Interviewer: The target is a DUF6966 domain-containing protein from Micromonospora: MKNNADRLHNLLLEVAYVLRIDEPRWSSSVAGLGRRLDEAGTDRHVRQRVVRDILGLYRHGMGGFQDVVLQRDGAVLPEQQQLDRLRSALFEESRRQLAGEPL

The starting nanobody, numbered sequentially along its chain, is: DVQLVESGGGLVQPGGSLRLSCAASGFTFSRYIMGWFRQAPGKEREFIGAITGWFGLKWYAYSEKGRFTISRDNSKNTLYLQMNSLRPEDTAVYYCAADKYSLLREDAIEYWGQGTLVTVSS

Predicted complex (target, then binder):
């Protein structure tokens, strides 16, 4: 049986892993959110705070999380496609979990 | 009681192939990034490759030739390493590793297997 914690947690780790070489600071930030999510356990208030902080990654303007491009020597890396898909999935899952949980 | 148990090692001739397996238990396998490391006699342990749990993204420390392929089967809680075109310098103890938050940083890996010996010799 899949649960919401596994889905969101896996997305955070996969984003962090894709970023680990070329954007280590972003990778560390995303992995940290995954750790906080695990530490929240079943505490709905703490969990919702983590989910809101995940969504906060997407509220920044230019130069923020959504503007990250993986490239070397002016060429976009093949991993960019996967990052784009994972970022979109992370956003949608975070919104779903926040909308579906009572405050 | 987490266990990672490697198998499939042995003696093989140069140019041969082996498939290593790592059977996992005691944790939710699909939540972990899985990796392979190896340690040759007298050398430091080195990273070979990793695979993520959800989308199965694969990363290799040496991808120049593509001789090794990492895969996983979440329904069987098993990690695999297919090794082709083996050479004497591939002789090493091969270790399975599982981690989440350190992204397989060797000094912070959560779980290690016991290792399986691969010997490549005539």
């Amino acid at each position: 049986m899949k649960n919401n914690a596994d889905r969101l947690h896996n997305l955070l780790l996969e984003v962090a892993y894709v970023l680990r070489i070329d954007e280590p600071r972003w990778s560390s930030s995303v992995a940290g959110l995954g750790r906080r999510l695990d530490e929240a356990g079943t505490d709905r208030h703490v969990r919702q705070r983590v989910v809101r902080d995940i969504l906060g990654l997407y509220r920044h303007g230019m130069g923020g999380f959504q503007d990250v491009v993986l490239q070397r020597d002016g060429a976009v890396l093949p991993e960019q496609q996967q990052l784009d898909r994972l970022r979109s999935a992370l956003f949608e899952e975070s919104r779903r979990q926040l909308a579906g949980e009572p405050l | 009681d987490v266990q990672l148990v490697e198998s499939g090692g042995g003696l093989v001739q140069p140019g041969g192939s082996l498939r290593l397996s790592c059977a996992a238990s005691g944790f939710t396998f699909s939540r972990y990034i899985m990796g392979w490391f190896r340690q040759a006699p007298g050398k430091e342990r080195e990273f070979i490759g990793a695979i993520t749990g959800w989308f199965g993204l694969k990363w290799y420390a040496y991808s120049e030739k593509g001789r090794f392929t990492i895969s996983r089967d979440n329904s069987k809680n098993t990690l695999y390493l297919q090794m082709n075109s083996l050479r004497p310098e591939d002789t090493a103890v091969y270790y399975c590793a599982a981690d989440k938050y350190s992204l397989l940083r060797e000094d912070a890996i959560e779980y290690w297997g016991q290792g399986t010996l691969v010997t490549v010799s005539s």

Every structure and outcome here is a computed prediction, with no binding measurements behind it.

What does phenylalanine in place of Tyr101, in the binder's CDR3, do?

Designer: Predicted affinity is much higher, and this design becomes the running best. Tyrosine hydrogen-bonds to the target's His9 and Asp38. Phenylalanine gives up those bonds but adds contacts with target Leu12 and Ala31 and a backbone hydrogen bond with Arg35. Without its hydroxyl, the ring probably settles better against this largely nonpolar patch.

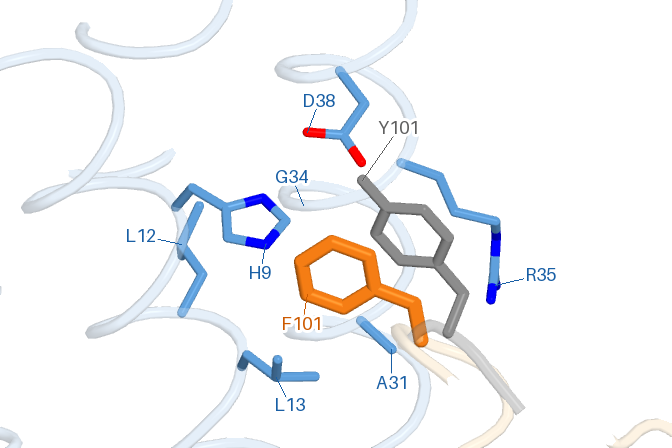
Phenylalanine (orange) in place of Tyr101 (gray), with target residues including His9, Leu12, Ala31 and Asp38 in blue. Throughout, dashed lines are the polar contacts of just the one model drawn; the text follows the consensus of the predictions, so the two can differ.

Interviewer: What about isoleucine in place of Trp54, in CDR2?

Designer: Predicted affinity is about the same, so tryptophan stays. Isoleucine loses the ring's contacts with target Asp6 and Arg7 but still meets Asn10 and keeps a backbone hydrogen bond to Glu14. The large ring appears dispensable.

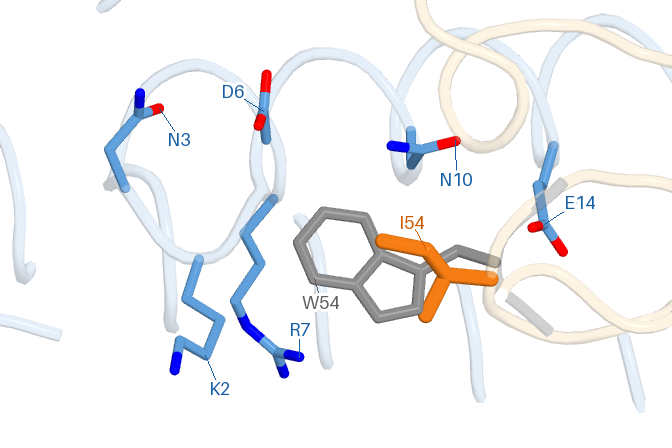
Isoleucine in place of Trp54, with target Asp6, Arg7, Asn10 and Glu14.

Interviewer: And threonine in place of Arg31, in CDR1?

Designer: That is expected to reduce affinity sharply. Arginine forms salt bridges with the target's Asp6 and Asp38 and hydrogen-bonds to His9. With threonine, the binder cannot be placed reliably, plausibly because a short, neutral side chain cannot bridge those acids.

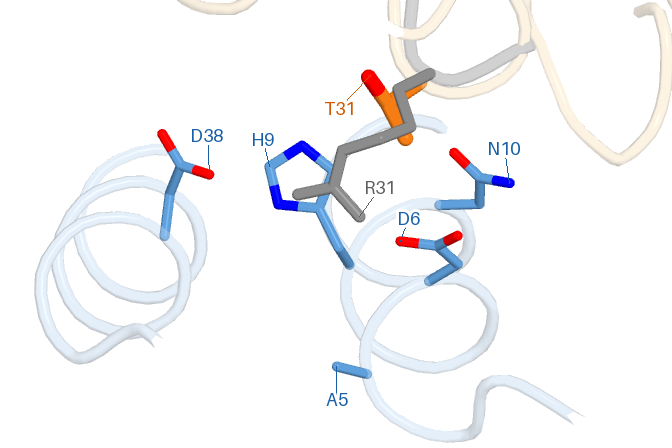
Threonine in place of Arg31, with target Asp6, His9 and Asp38.

Interviewer: How does glutamate in place of Lys100, in CDR3, fare?

Designer: It is predicted to be very damaging. Lysine lies against target His9 and pairs with Asp38. No dependable binding arrangement emerges with glutamate, whose negative charge would probably repel that aspartate.

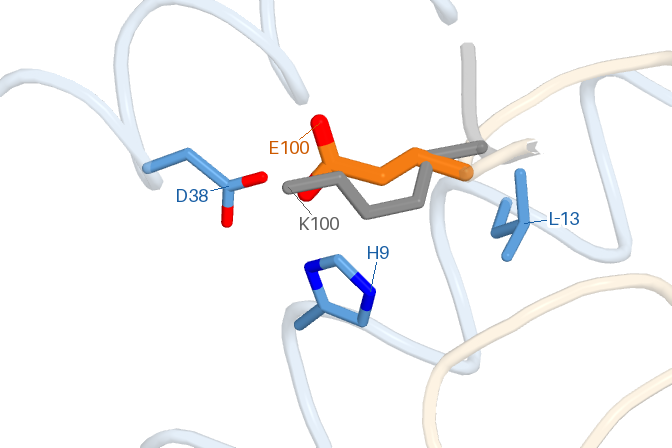
Glutamate in place of Lys100, laid onto the earlier design's pose beside target His9 and Asp38.

Interviewer: What happens with glycine in place of Leu57, in CDR2?

Designer: The mutation is predicted to be tolerated, with no clear gain, and is not kept. Leucine rests against target Gln82, whereas glycine only grazes that residue and Glu14. The side chain seems to contribute little in this design.

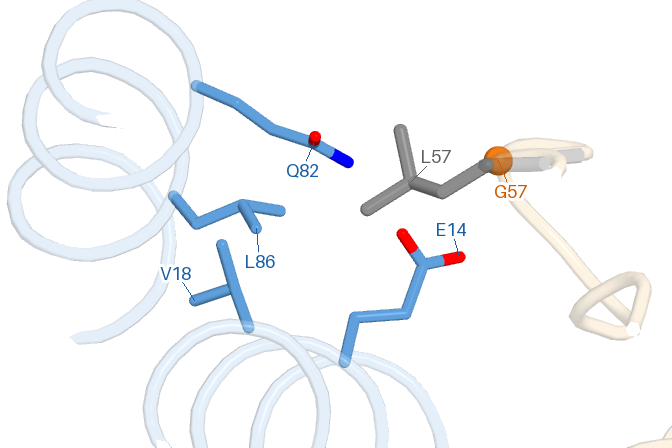
Glycine in place of Leu57, with target Glu14, Gln82 and Leu86.

Interviewer: And tyrosine in place of Ile33, in CDR1?

Designer: Predicted affinity is far lower. Isoleucine makes hydrophobic contact with the target's Leu13 and Tyr17. The complex becomes uncertain with tyrosine, perhaps because its long ring cannot fit so close to the helix.

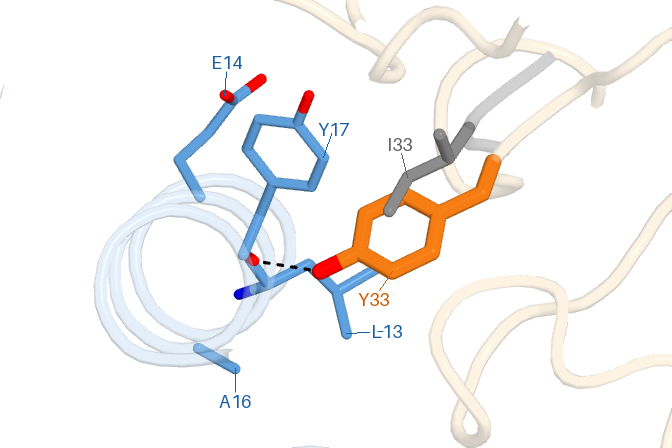
Tyrosine in place of Ile33, with target Leu13 and Tyr17.

Interviewer: What does arginine in place of Trp54 do in CDR2?

Designer: It is expected to reduce affinity greatly. Tryptophan lies along target Asp6, Arg7 and Asn10, while the arginine design finds no convincing placement. Since isoleucine is tolerated, the likelier problem is the added positive charge near the target's Arg7 rather than the missing ring.

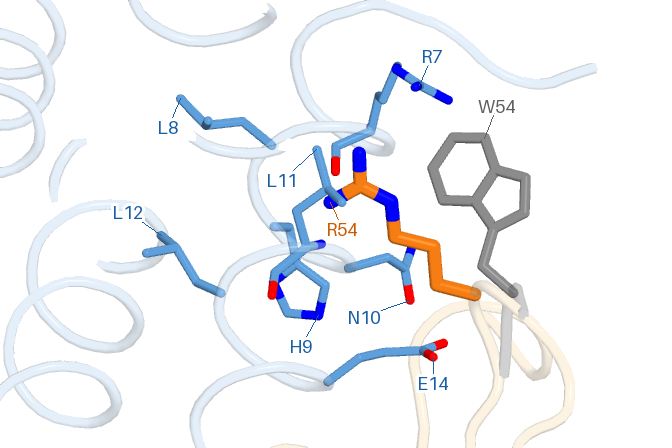
Arginine in place of Trp54, overlaid on the earlier design's pose with target Arg7, Asn10 and Glu14.

Interviewer: What about proline in place of Glu106, in CDR3?

Designer: Predicted affinity is essentially unchanged, and glutamate stays. Neither residue makes lasting contact with the target, and the loop apparently accommodates proline's stiffer backbone.

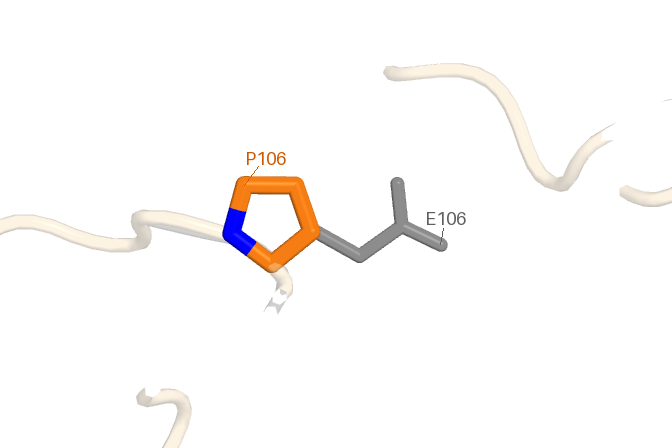
Proline in place of Glu106, with no target residue close enough to draw.

Interviewer: And valine in place of Leu103, in the same loop?

Designer: That is predicted to be severely damaging. Leucine nestles against the target's Ala16, Tyr17 and Arg20, and with valine the binder's position is unresolved. Valine is also hydrophobic, but it is shorter and branches nearer the backbone, so it may fail to reach this surface.

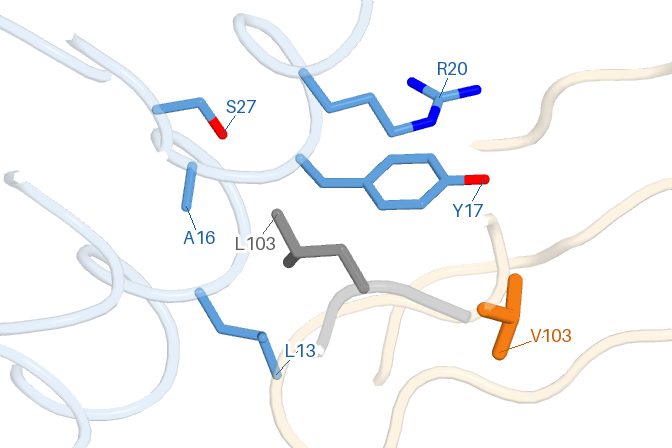
Valine in place of Leu103, laid onto the earlier design's pose with target Ala16, Tyr17 and Arg20.

Interviewer: How does asparagine in place of Thr52, in CDR2, compare?

Designer: Predicted affinity is much lower. Threonine hydrogen-bonds to target Glu14 and sits against both it and Tyr17. Asparagine can also donate hydrogen bonds, yet gives no reliable complex, suggesting that size and geometry matter here.

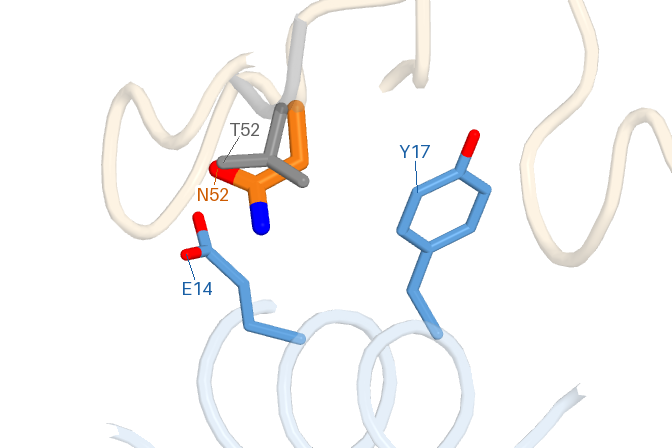
Asparagine in place of Thr52, overlaid on the earlier design's pose with target Glu14 and Tyr17.

Interviewer: What follows from arginine in place of Lys100, in CDR3?

Designer: It is predicted to be tolerated, without clear benefit, so lysine remains. Arginine preserves the contact with target His9 and the salt bridge to Asp38. Taken with the glutamate result, this points to positive charge as the important feature.

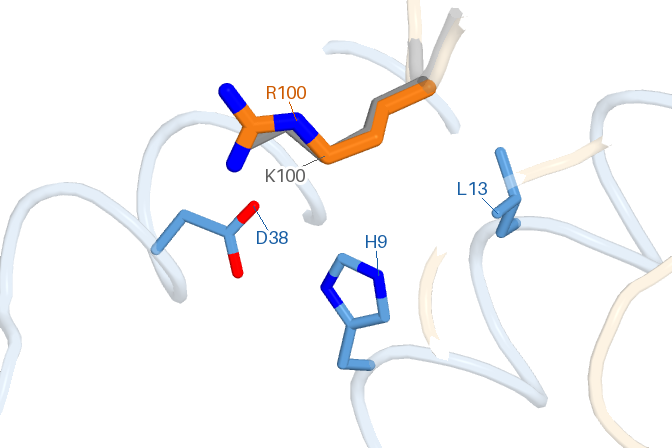
Arginine in place of Lys100, with target His9, Leu13 and Asp38.

Interviewer: And leucine in place of Trp54, in CDR2?

Designer: This is expected to enhance affinity, and it joins Phe101 in the running best. Leucine leaves target Asp6 and Arg7, keeps Asn10 and picks up Leu11. The binder's Gly53 also gains a backbone hydrogen bond to target Glu14, and its Ala50 meets target Tyr17. Isoleucine makes no contact with that Leu11, so leucine's different branching may explain its advantage.

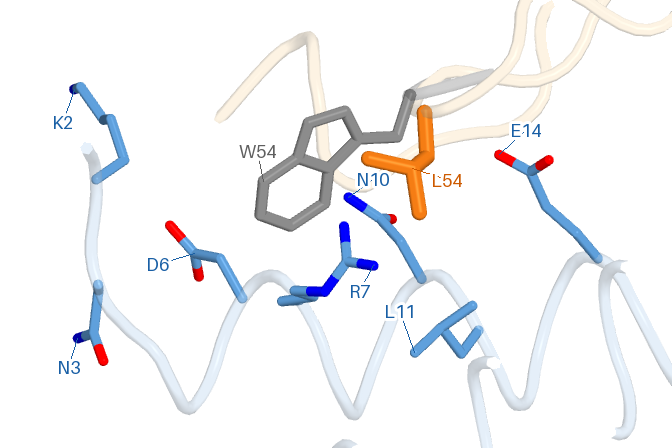
Leucine in place of Trp54, with target Asn10, Leu11 and Glu14.

Interviewer: On that background, what does threonine in place of Arg31 do in CDR1?

Designer: Predicted affinity is lower, so arginine stays. Threonine still touches target Asp6 and His9 and retains the backbone hydrogen bond to the latter. The salt bridges to Asp6 and Asp38 and the side-chain hydrogen bond to His9 disappear, which probably accounts for the decline.

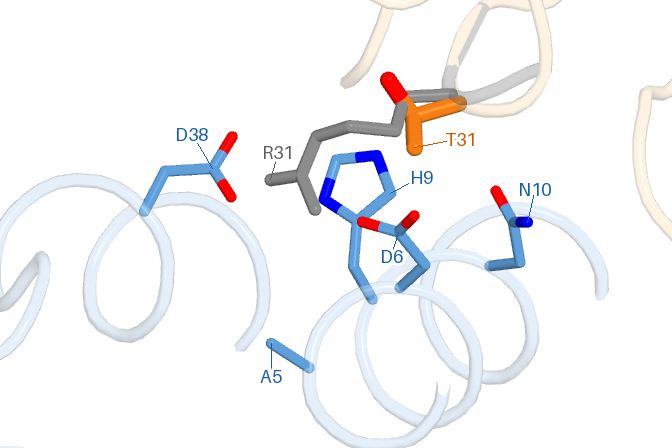
Threonine in place of Arg31, beside target Asp6, His9, Asn10 and Asp38.

Interviewer: What about tyrosine in place of Trp59, in CDR2?

Designer: The mutation is predicted to be advantageous and enters the running best. Both rings contact target Tyr17, but tyrosine trades Arg20 for Val18. Binder Leu57 now reaches target Leu86 and binder Leu104 reaches target Tyr17, although binder Phe55 stops packing against target Glu14. The smaller ring may let the hydrophobic surfaces fit together more closely.

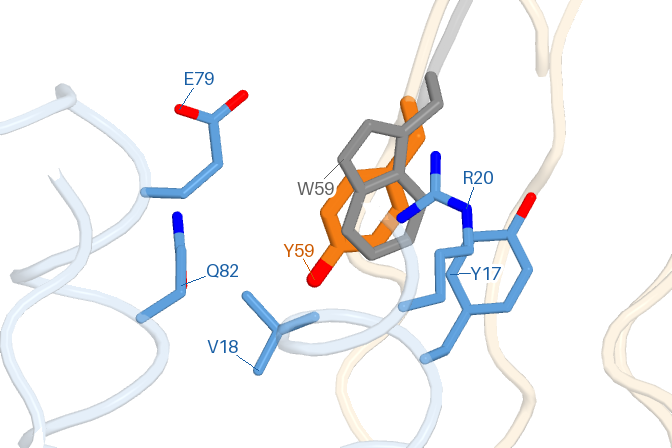
Tyrosine in place of Trp59, with target Tyr17, Val18 and Arg20.

Interviewer: How does glycine in place of Leu57 fare in this version of CDR2?

Designer: Here it is expected to reduce affinity, and leucine is retained. Leucine spans target Gln82 and Leu86, while glycine holds no stable contact, and binder Gly53 loses its hydrogen bond to target Glu14. The same mutation is neutral in the earlier design, possibly because leucine has less packing to lose there.

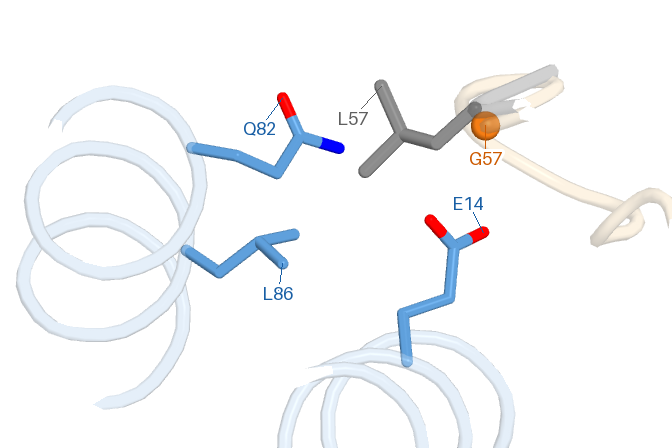
Glycine in place of Leu57, beside target Glu14, Gln82 and Leu86.

Interviewer: And tyrosine in place of Thr52, in the same loop?

Designer: Predicted affinity is far lower. The ring touches target Glu14 and Tyr17 but lacks threonine's hydrogen bond to the glutamate. Backbone hydrogen bonds also vanish between binder Ser30 and target Asn10, and between binder Gly53 and target Glu14. The extra bulk probably pushes these loops off the helix.

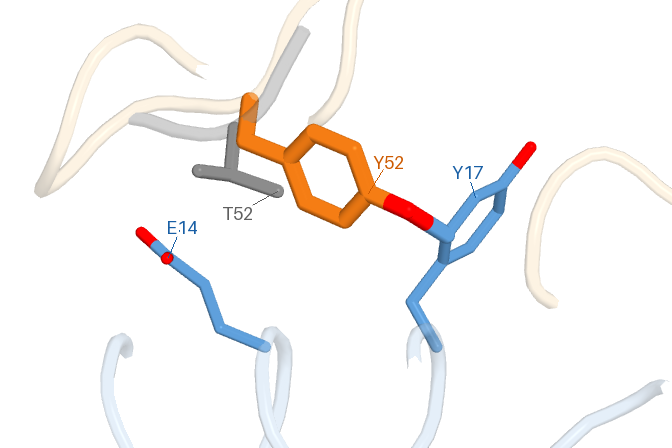
Tyrosine in place of Thr52, with target Glu14 and Tyr17.

Interviewer: What happens with phenylalanine in place of Leu103, in CDR3?

Designer: It is predicted to be highly damaging. Phenylalanine keeps the contacts with target Ala16 and Tyr17 and adds Arg20. However, the binder's Ala50, Leu57 and Tyr59 lose the target's Tyr17, Leu86 and Val18, respectively. The larger ring seems to disturb the fit elsewhere.

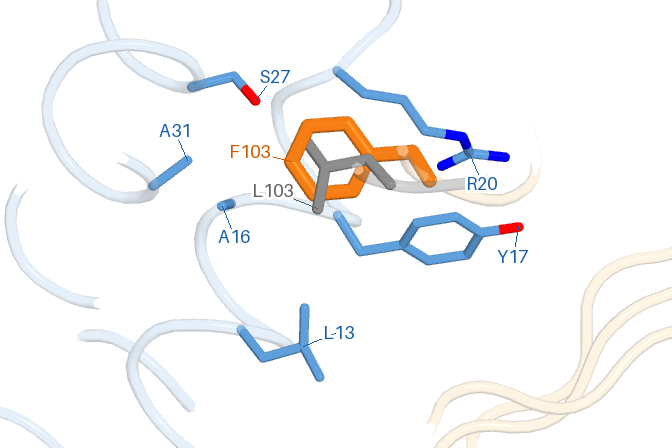
Phenylalanine in place of Leu103, with target Ala16, Tyr17 and Arg20.

Interviewer: And tyrosine in place of Ser102, also in CDR3?

Designer: It is expected to reduce affinity steeply. Serine only brushes target Arg35, and the tyrosine design has no well-defined bound position. The contacts do not explain this, though there may be no room for a ring.

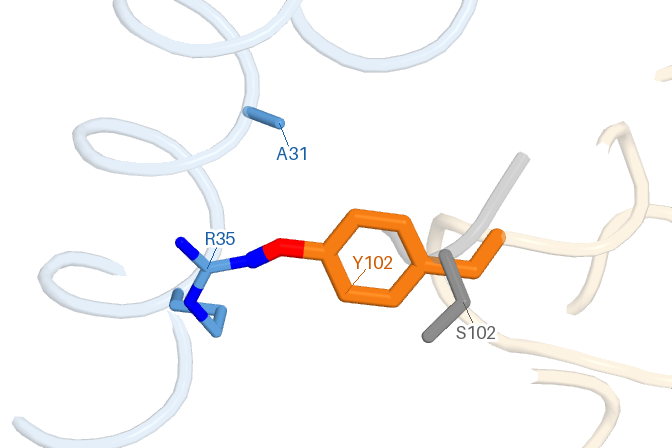
Tyrosine in place of Ser102, with target Ala31 and Arg35.

Interviewer: Which design is best overall?

Designer: The one combining phenylalanine in place of Tyr101, leucine in place of Trp54 and tyrosine in place of Trp59. Its interface is modelled with confidence, and its predicted affinity is much higher than the starting nanobody's. Its sequence is: DVQLVESGGGLVQPGGSLRLSCAASGFTFSRYIMGWFRQAPGKEREFIGAITGLFGLKYYAYSEKGRFTISRDNSKNTLYLQMNSLRPEDTAVYYCAADKFSLLREDAIEYWGQGTLVTVSS

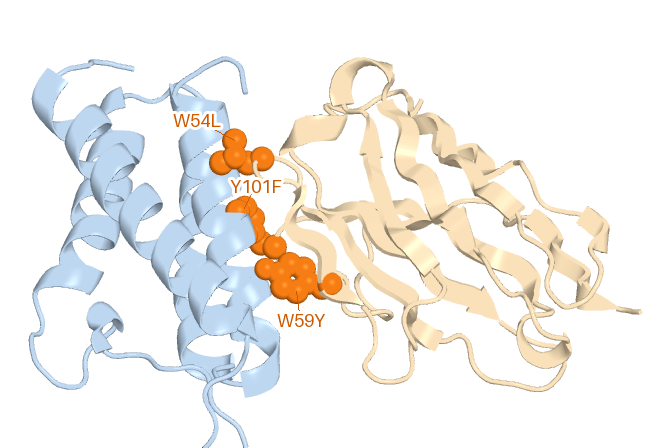
The final complex, with the target pale blue, the binder pale orange and the side chains that differ from the start as orange spheres.

Interviewer: What does this target want from a binder?

Designer: The predictions favor closely fitted hydrophobic side chains against its helices. Binder Phe101 covers the patch around target Leu12, Leu13 and Ala31, while binder Ile33, Tyr59 and Leu103 gather around target Tyr17. In CDR2, Leu54, Phe55 and Leu57 extend the packing across target Leu11 and Leu86.

They also favor polar anchors: arginine at binder position 31 for target Asp6 and Asp38, lysine or arginine at 100 for that same Asp38, and threonine at 52, which joins the CDR2 backbone in hydrogen-bonding to target Glu14.

On the binder, they argue against large rings at 33, 52, 102 and 103, negative charge at 100, arginine at 54, and shortening 31 or a well-packed 57. Even modest changes, such as asparagine at 52 or valine at 103, are predicted to be very damaging, so shape appears to matter alongside chemistry.